# Fitting a minibinder to a scabies mite protein

A methionine sits beside a phenylalanine on a short helix of hydroxysteroid dehydrogenase-like protein 2, from the mite Sarcoptes scabiei. That flexible, oily side chain was a landmark of the site chosen for a 78-residue helical minibinder.

Target sequence: MSSKANQFVCKLNHRGLCSQSDATMQIFEKAKPMIDDEMKKKINGTILFQVSGRNYFFKAQEAEPLTIEKVDEAPKADVTMITEEETFLKIATGKTKPAVAFMSGKLKIRGNIELAMRAEVMFKAIQNKGDE

Starting binder: SELVKARVMRRVMKAAATVIRKAAEKGAKEEFIEYLEDSIYELLELISEEIEKDPERAEYYVEQAEYFLEMVEEYLAA

Modelled complex:
């Protein structure tokens, strides 16, 4: 992106007139209000999404506020999901199934696999609602 | 080939059955076992389809399925 155009967009973003492009964070921001207290209790854990080397720390612990934060350093999480942004966006929009991405090596999972399966069911339910 | 597909499917199904049995013996919640069974079914369907398209990746698909099952076993041991 040209430096002049990028500088203009950055200036608007600092004034709150537009958001800086982060497609992955935009997906999380859209999903966050769709996660109610019942879903938070069912997840009851922490998930680190490493998307194209960027860290997005999702906390859905029962006694804590729901948070999704982009962080510079990878924190300890109950499960870590590692993928590229292209794959993440395809999964989030329903164009690719997580199982297909996993079997093709485009999605790697480390840690609490039960939490990963629980979270997938909840995120899929939210995705279907958002599409309508 | 049909022989490669049958061997791969049998290997994965045998490993999966062992893990499901271990989950039940460890007292895993019924909901977790259902999620596990659904995930395994989806993986087997995918492997069956992809081996026909690219039989040379058969060992890779087995390794991915076994890696998934290994993660489940580690969870159950905790």
């Amino acid at each position: 992106m040209s430096s002049k155009a990028n500088q203009f967009v950055c200036k608007l973003n600092h004034r709150g007139l537009c958001s800086q492009s982060d497609a992955t964070m935009q997906i999380f921001e859209k999903a966050k209000p769709m996660i109610d207290d019942e879903m938070k209790k069912k997840i009851n854990g922490t998930i680190l999404f490493q998307v194209s080397g960027r860290n997005y720390f999702f906390k859905a612990q029962e006694a804590e506020p729901l948070t999704i934060e982009k962080v510079d350093e990878a924190p300890k999480a109950d499960v870590t999901m590692i993928t590229e942004e292209e794959t993440f966006l395809k999964i989030a929009t329903g164009k690719t199934k997580p199982a297909v991405a996993f079997m093709s090596g485009k999605l790697k999972i480390r840690g609490n696999i039960e939490l990963a399966m629980r979270a997938e069911v909840m995120f899929k339910a939210i995705q279907n609602k958002g599409d309508e | 080939s049909e022989l490669v597909k049958a061997r791969v499917m049998r290997r994965v199904m045998k490993a999966a059955a062992t893990v499901i049995r271990k989950a039940a013996e460890k007292g895993a919640k019924e909901e977790f076992i259902e999620y596990l069974e659904d995930s395994i079914y989806e993986l087997l369907e995918l492997i069956s389809e992809e081996i026909e398209k690219d039989p040379e990746r058969a060992e890779y698909y087995v390794e991915q399925a076994e890696y998934f099952l290994e993660m489940v076993e580690e969870y159950l041991a905790a």

The starting binder laid its second and third helices across that pair, the target's M103 and F102, and onto the target's nearby I113 and M117. A script then chose sets of binder mutations, each tried on the best design so far, the incumbent. Every structure here was modelled, and every verdict on binding is a prediction from those models, not a measurement.

## 1. F32->Y, S39->R, E42->H

All three sites lay on the binder's second helix. F32 rested on the target's E114 and M117, S39 grazed M117, and E42 leaned on A99. The predicted verdict was strongly unfavorable, and the starting design stayed.

No reliable pose emerged. A long, charged arginine may have fitted poorly beside the target's M117, but any of the three mutations could have been responsible.

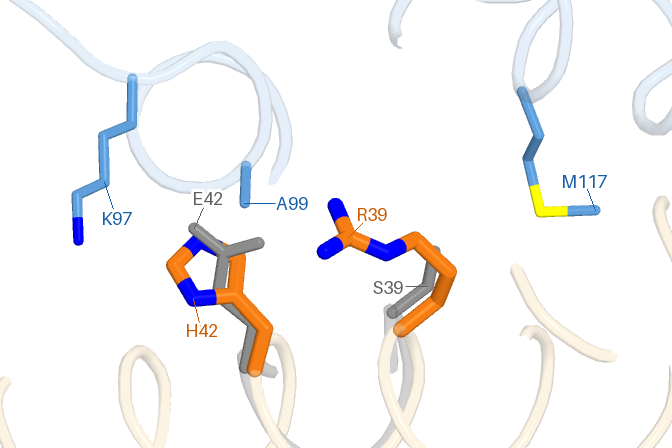
E42->H and S39->R overlaid on the earlier pose near the target's K97, A99 and M117, with old side chains gray, new ones orange and target residues blue. Each close-up shows one of several predicted models, with close polar atoms joined by dashes; the discussion ignores those that don't recur across predictions.

## 2. L46->M, V72->I

L46, on the second helix, touched the target's V100 and M103, while V72, on the third, met I113. Introducing these mutations decreased the predicted affinity, so neither was kept.

The model could not place this binder with confidence. Both swaps preserved hydrophobic character, which suggests that shape mattered at one or both sites.

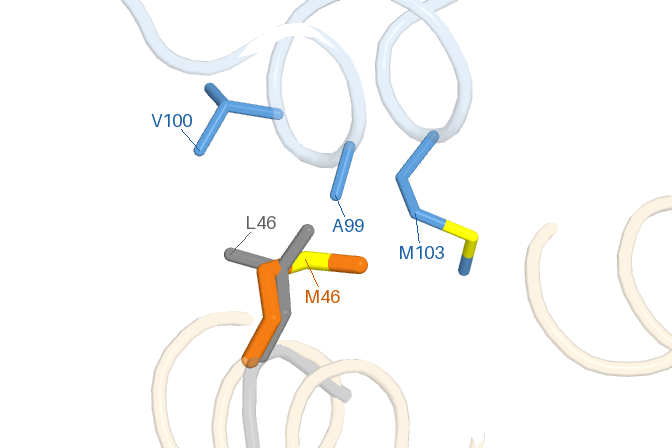
L46->M overlaid on the earlier pose, with the target's A99, V100 and M103.

## 3. K14->R, S39->T

K14, on the first helix, had no lasting contact with the target, and S39 only brushed the target's M117. Together, the mutations shifted predicted binding sharply for the better, and this design became the incumbent.

R14 stayed clear of the target and T39 still just grazed M117. Elsewhere, the binder's Y60 gained packing on the target's G105, and its Y61 on S104. Threonine's extra methyl group may have subtly reseated the helices, but the local contacts do not explain so large a gain.

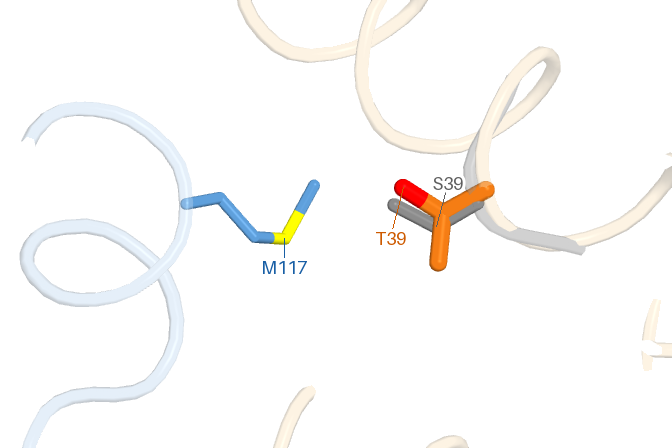
S39->T beside the target's M117.

## 4. Y35->L, L43->M, M71->Q

On the second helix, Y35 lay against the target's V121 and L43 against M103. On the third, M71 covered the target's F102 and I113. With these mutations in place, the binder was expected to bind far worse, and the incumbent stood.

L35 moved to the target's M117 and R118, and M43 kept M103. Q71 retained I113 but let go of F102. A polar amide is a poor substitute for methionine against an aromatic ring, making M71->Q a plausible, though unisolated, cause.

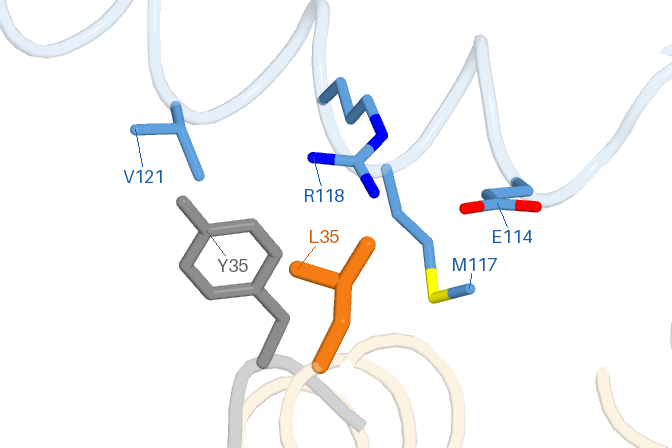
Y35->L among the target's E114, M117, R118 and V121.

## 5. I40->L, L43->M

Both sites were on the second helix, where I40 made no steady target contact and L43 rested on the target's M103. Predicted affinity held about steady, and the incumbent was retained.

L40 remained uninvolved, while M43 reached the target's F102 as well as M103. The binder's E42 formed a salt bridge with the target's K97, but E42 and L46 both lost A99. Methionine seemed tolerable at 43, trading contacts with no net benefit.

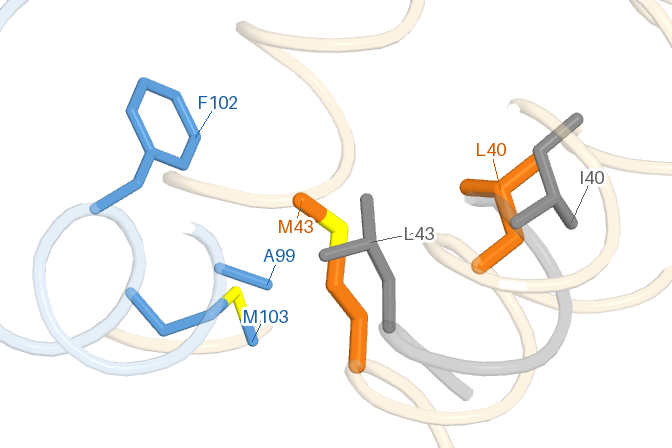
L43->M and I40->L, with the target's A99, F102 and M103.

## 6. K5->A, Y35->L, Y75->H

K5, on the first helix, had no regular partner on the target. Y35 touched the target's V121, and Y75, late in the third helix, lay on N112 and E114. The computed verdict was a clear improvement, and all three mutations were carried forward.

A5 made no contact. L35 settled on the target's M117 and R118, and the binder's T39 now packed on M117 too. H75 rested on the target's I113 and E114 and hydrogen-bonded to E114. A compact polar ring plausibly suited that acidic edge, though the credit cannot be divided. Since Y35->L appeared here as well, it was unlikely to explain design 4 by itself.

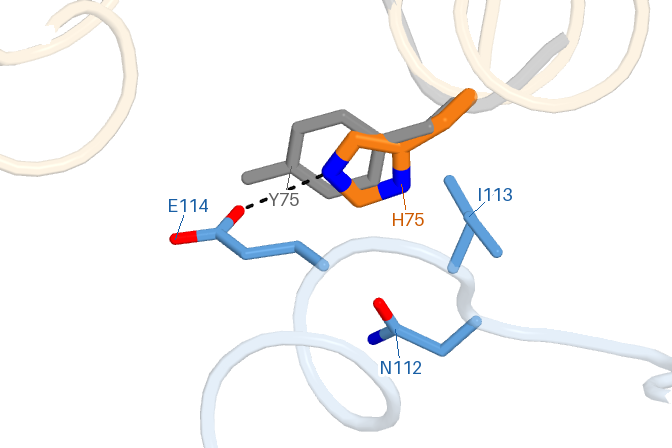
Y75->H beside the target's N112, I113 and E114.

## 7. Y60->E, Q64->G, E74->D

These sites ran along the third helix. Y60 covered the target's M103, S104 and G105, Q64 packed on M103 and hydrogen-bonded to the backbone of F102, and E74 had no steady contact. The prediction for binding was unfavorable, so design 6 remained the incumbent.

E60 kept only the target's S104. G64 lost the hydrogen bond and scarcely reached F102 or M103. Glycine has no side chain to offer and tends to loosen helices, so it may have cost both contact and rigidity.

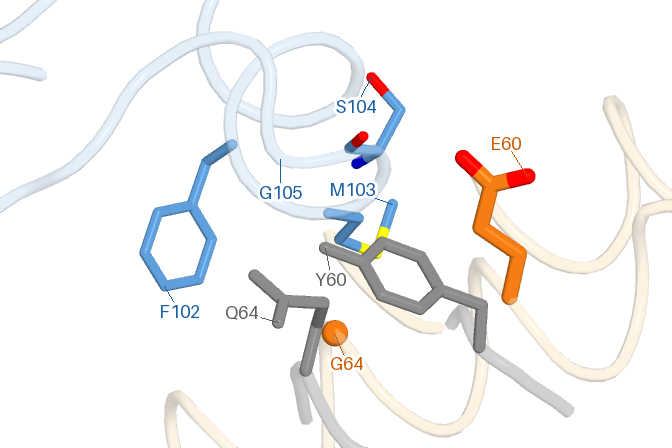
Y60->E and Q64->G, with the target's F102, M103, S104 and G105.

## 8. E42->I, Y67->V, V72->Y

In the incumbent, E42 packed on the target's A99 and formed a salt bridge with K124, despite the like charge of E120 nearby. On the third helix, Y67 lay on the target's F102 and V72 on I113. These mutations greatly decreased the modelled affinity and were dropped.

I42 kept A99 but could not pair with the lysine, and V67 barely reached F102. Y72 spread over the target's I113, E114 and M117, while the binder's I47 lost M103. The bulkier residue at 72 apparently did not make up for the lost charge pair and aromatic packing.

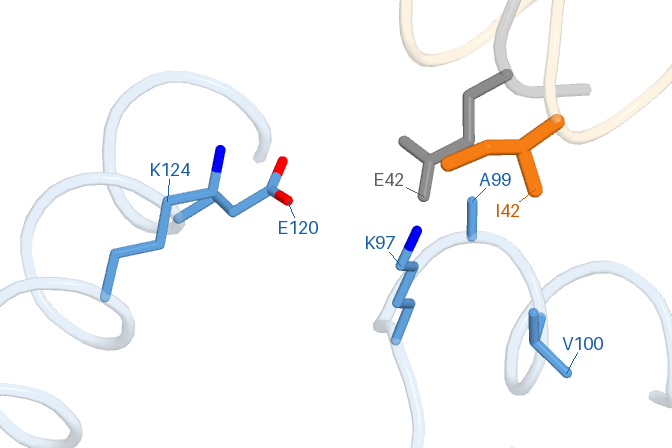
E42->I, with the target's K97, A99, V100, E120 and K124.

## 9. E70->R, A78->Q

Neither E70, on the third helix, nor A78, at the binder's tail, held a contact with the target. Placed in the incumbent, the pair left predicted binding about where it was and was not adopted.

The new side chains also stayed off the target, which probably explains why even a charge reversal mattered so little.

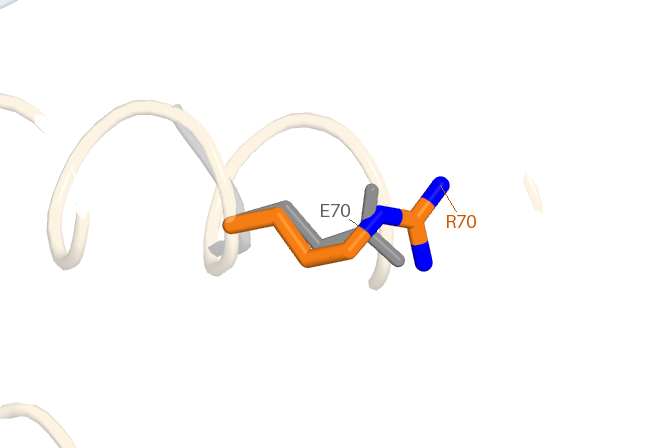
E70->R, with no target residue near enough to draw.

## 10. L35->M, Q64->L

L35 sat on the target's M117 and R118, and Q64 supplied the hydrogen bond to the backbone of the target's F102. This version was expected to bind much more weakly, and the incumbent stayed.

There was no dependable pose to inspect. Leucine's side chain cannot make that hydrogen bond, a loss it would share with glycine in design 7, although L35->M may also have contributed.

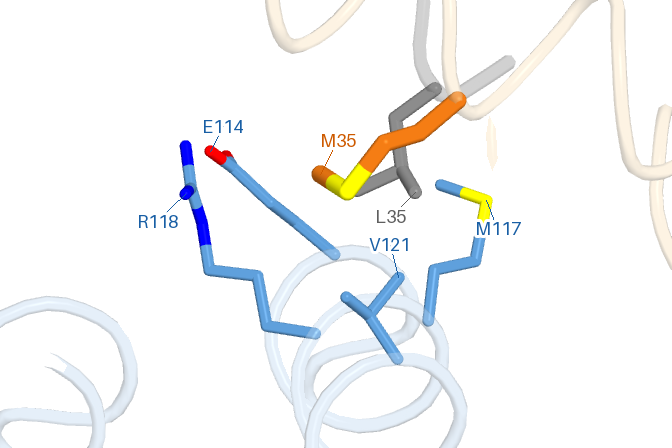
L35->M overlaid on the earlier pose, with the target's E114, M117, R118 and V121.

## 11. V4->R, Y60->E, A77->N

V4 and A77, near opposite ends of the binder, had no steady target contacts, whereas Y60 spanned the target's M103 to G105. Computed affinity stayed roughly level, and the incumbent was kept.

R4 and N77 found no partners, and E60 only skimmed the target's M103. The tyrosine's broad contact thus looked dispensable, which points more strongly to Q64->G as the trouble in design 7.

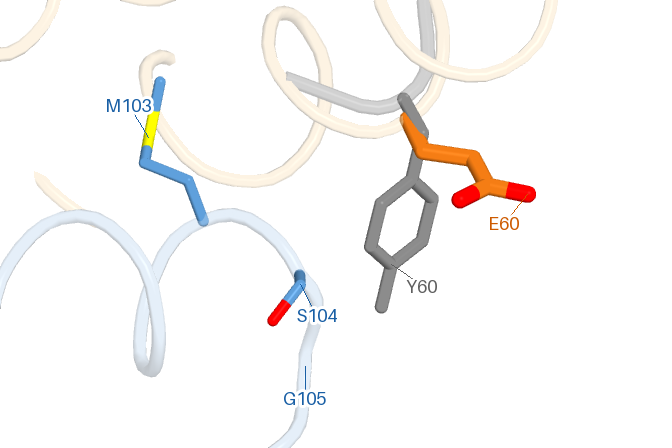
Y60->E near the target's M103, S104 and G105.

## 12. L36->Q, E42->D

On the second helix, L36 lightly touched the target's M117, while E42 met A99 and paired with K124. The forecast was a severe impairment, and both mutations were discarded.

The model gave no trustworthy pose. Aspartate keeps the charge but is one carbon shorter, so it may have fallen short of the target's K124. A polar glutamine at 36 could equally have disturbed the packing near M117.

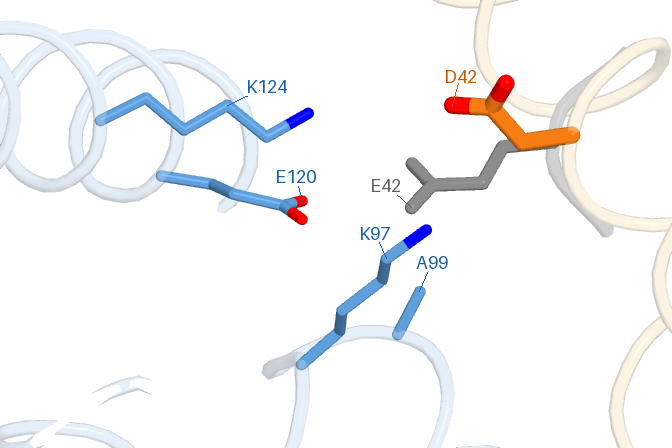
E42->D overlaid on the earlier pose, with the target's K97, A99, E120 and K124.

## 13. E42->A, Y61->F, M71->F

E42 held the salt bridge to the target's K124. On the third helix, Y61 touched the target's M103 and S104, and M71 lay over F102 and I113. The predicted verdict was heavily negative, leaving the incumbent in place.

The binder's position was too uncertain to read contacts from. Alanine cannot form a salt bridge, F61 lacked tyrosine's hydroxyl, and a rigid ring at 71 may have fitted less well than flexible methionine.

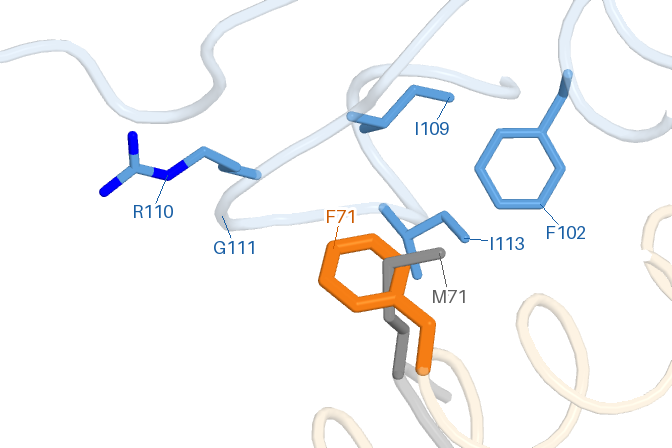
M71->F, with the target's F102, I109, R110, G111 and I113.

## 14. E42->M, Y61->F, F68->E

Alongside E42, paired with the target's K124, and Y61, on M103 and S104, this design changed F68. That third-helix ring bridged the target's F102, I113 and M117. The mutations cut predicted affinity drastically, and none was kept.

Again no convincing pose formed. Burying a glutamate among hydrophobic side chains is usually costly, so F68->E was a natural suspect, though the charge at 42 was gone too.

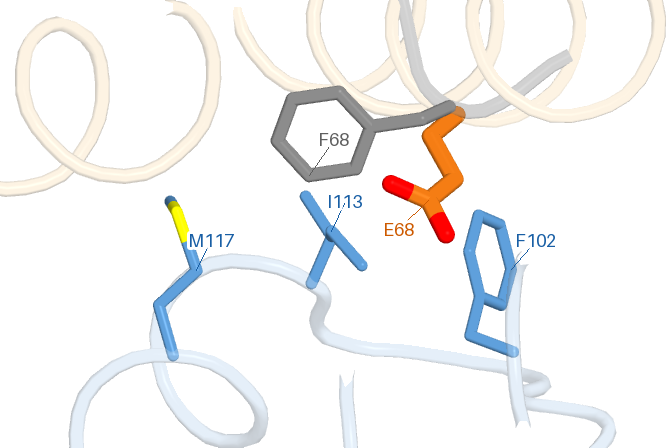
F68->E overlaid on the earlier pose, with the target's F102, I113 and M117.

## 15. F32->M, Y61->F, F68->L

F32 lay on the target's E114 and M117, Y61 on M103 and S104, and F68 on F102, I113 and M117. The set shifted modelled binding steeply downward, and the incumbent held.

The pose was unresolved. Trading both rings around the target's M117 for nonaromatic side chains may have left that patch underfilled. However, Y61->F was shared with designs 13 and 14, so it cannot be cleared.

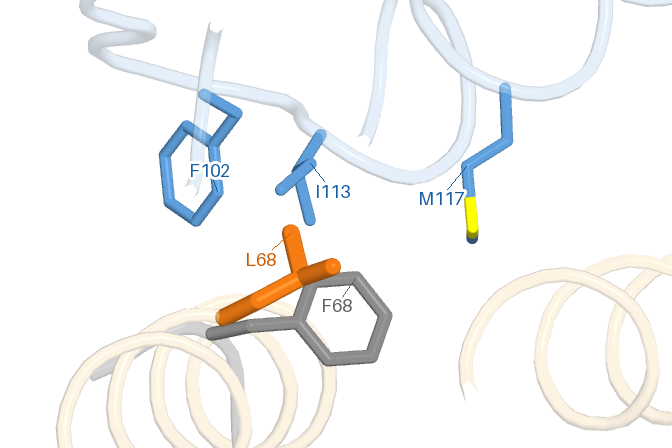
F68->L, with the target's F102, I113 and M117.

## 16. L43->M, M71->Q

L43 rested on the target's M103, and M71 on F102 and I113. With this pair in place, the binder was predicted to bind worse, so the incumbent remained.

M43 touched both F102 and M103 of the target. Q71 hydrogen-bonded to the backbone of the target's I109 but gave up its packing, and the binder's Y67 also lost F102. Since L43->M was tolerated in design 5, the likelier cost was losing hydrophobic cover at 71, as in design 4.

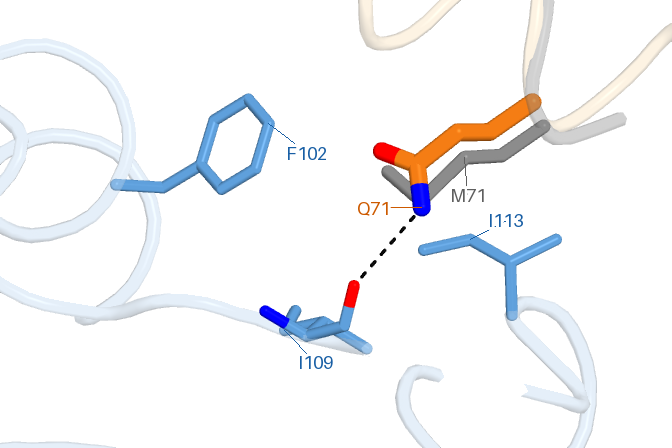
M71->Q, with the target's F102, I109 and I113.

## What this target wants

The best binder overall was design 6, carrying K5->A, K14->R, Y35->L, S39->T and Y75->H. It had a confidently modelled interface and was predicted to bind far better than the start.

Final binder: SELVAARVMRRVMRAAATVIRKAAEKGAKEEFIELLEDTIYELLELISEEIEKDPERAEYYVEQAEYFLEMVEEHLAA

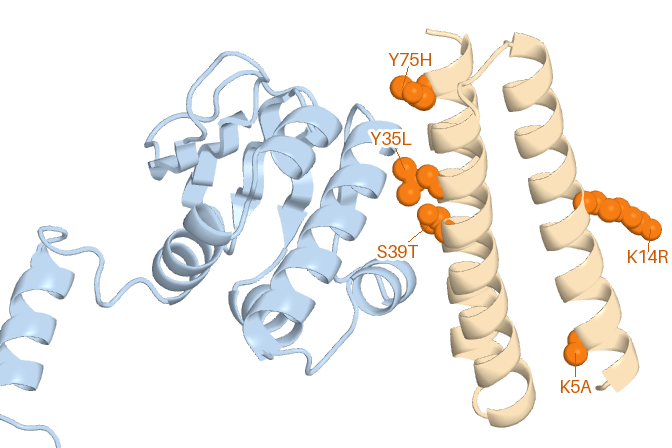
The final complex, with the target pale blue, the binder pale orange and the side chains that differ from the start as orange spheres.

Mutations always came in groups, so preferences at single positions are inferences. The predictions favored continuous hydrophobic cover. That meant the binder's F68, Y67, M71 and V72 over the target's F102 and I113, its L43, L46, I47 and Y61 along the stretch from A99 to S104, and its F32, L35 and compact T39 around M117.

At the rim, the models favored polar groups with the right reach: Q64 to the backbone of the target's F102, E42 to K124, and H75 to E114. The binder's E31 also paired with the target's R118, though it was never mutated. Position 60 tolerated glutamate and 43 tolerated methionine, while the noncontacting 4, 70, 77 and 78 seemed permissive.

The predictions argued against polar residues at 68 or 71, against giving up the amide at 64, and against shortening or neutralizing E42. Even conservative swaps within the hydrophobic patch called for caution, since the modelled interface appeared to depend on shape as well as chemistry.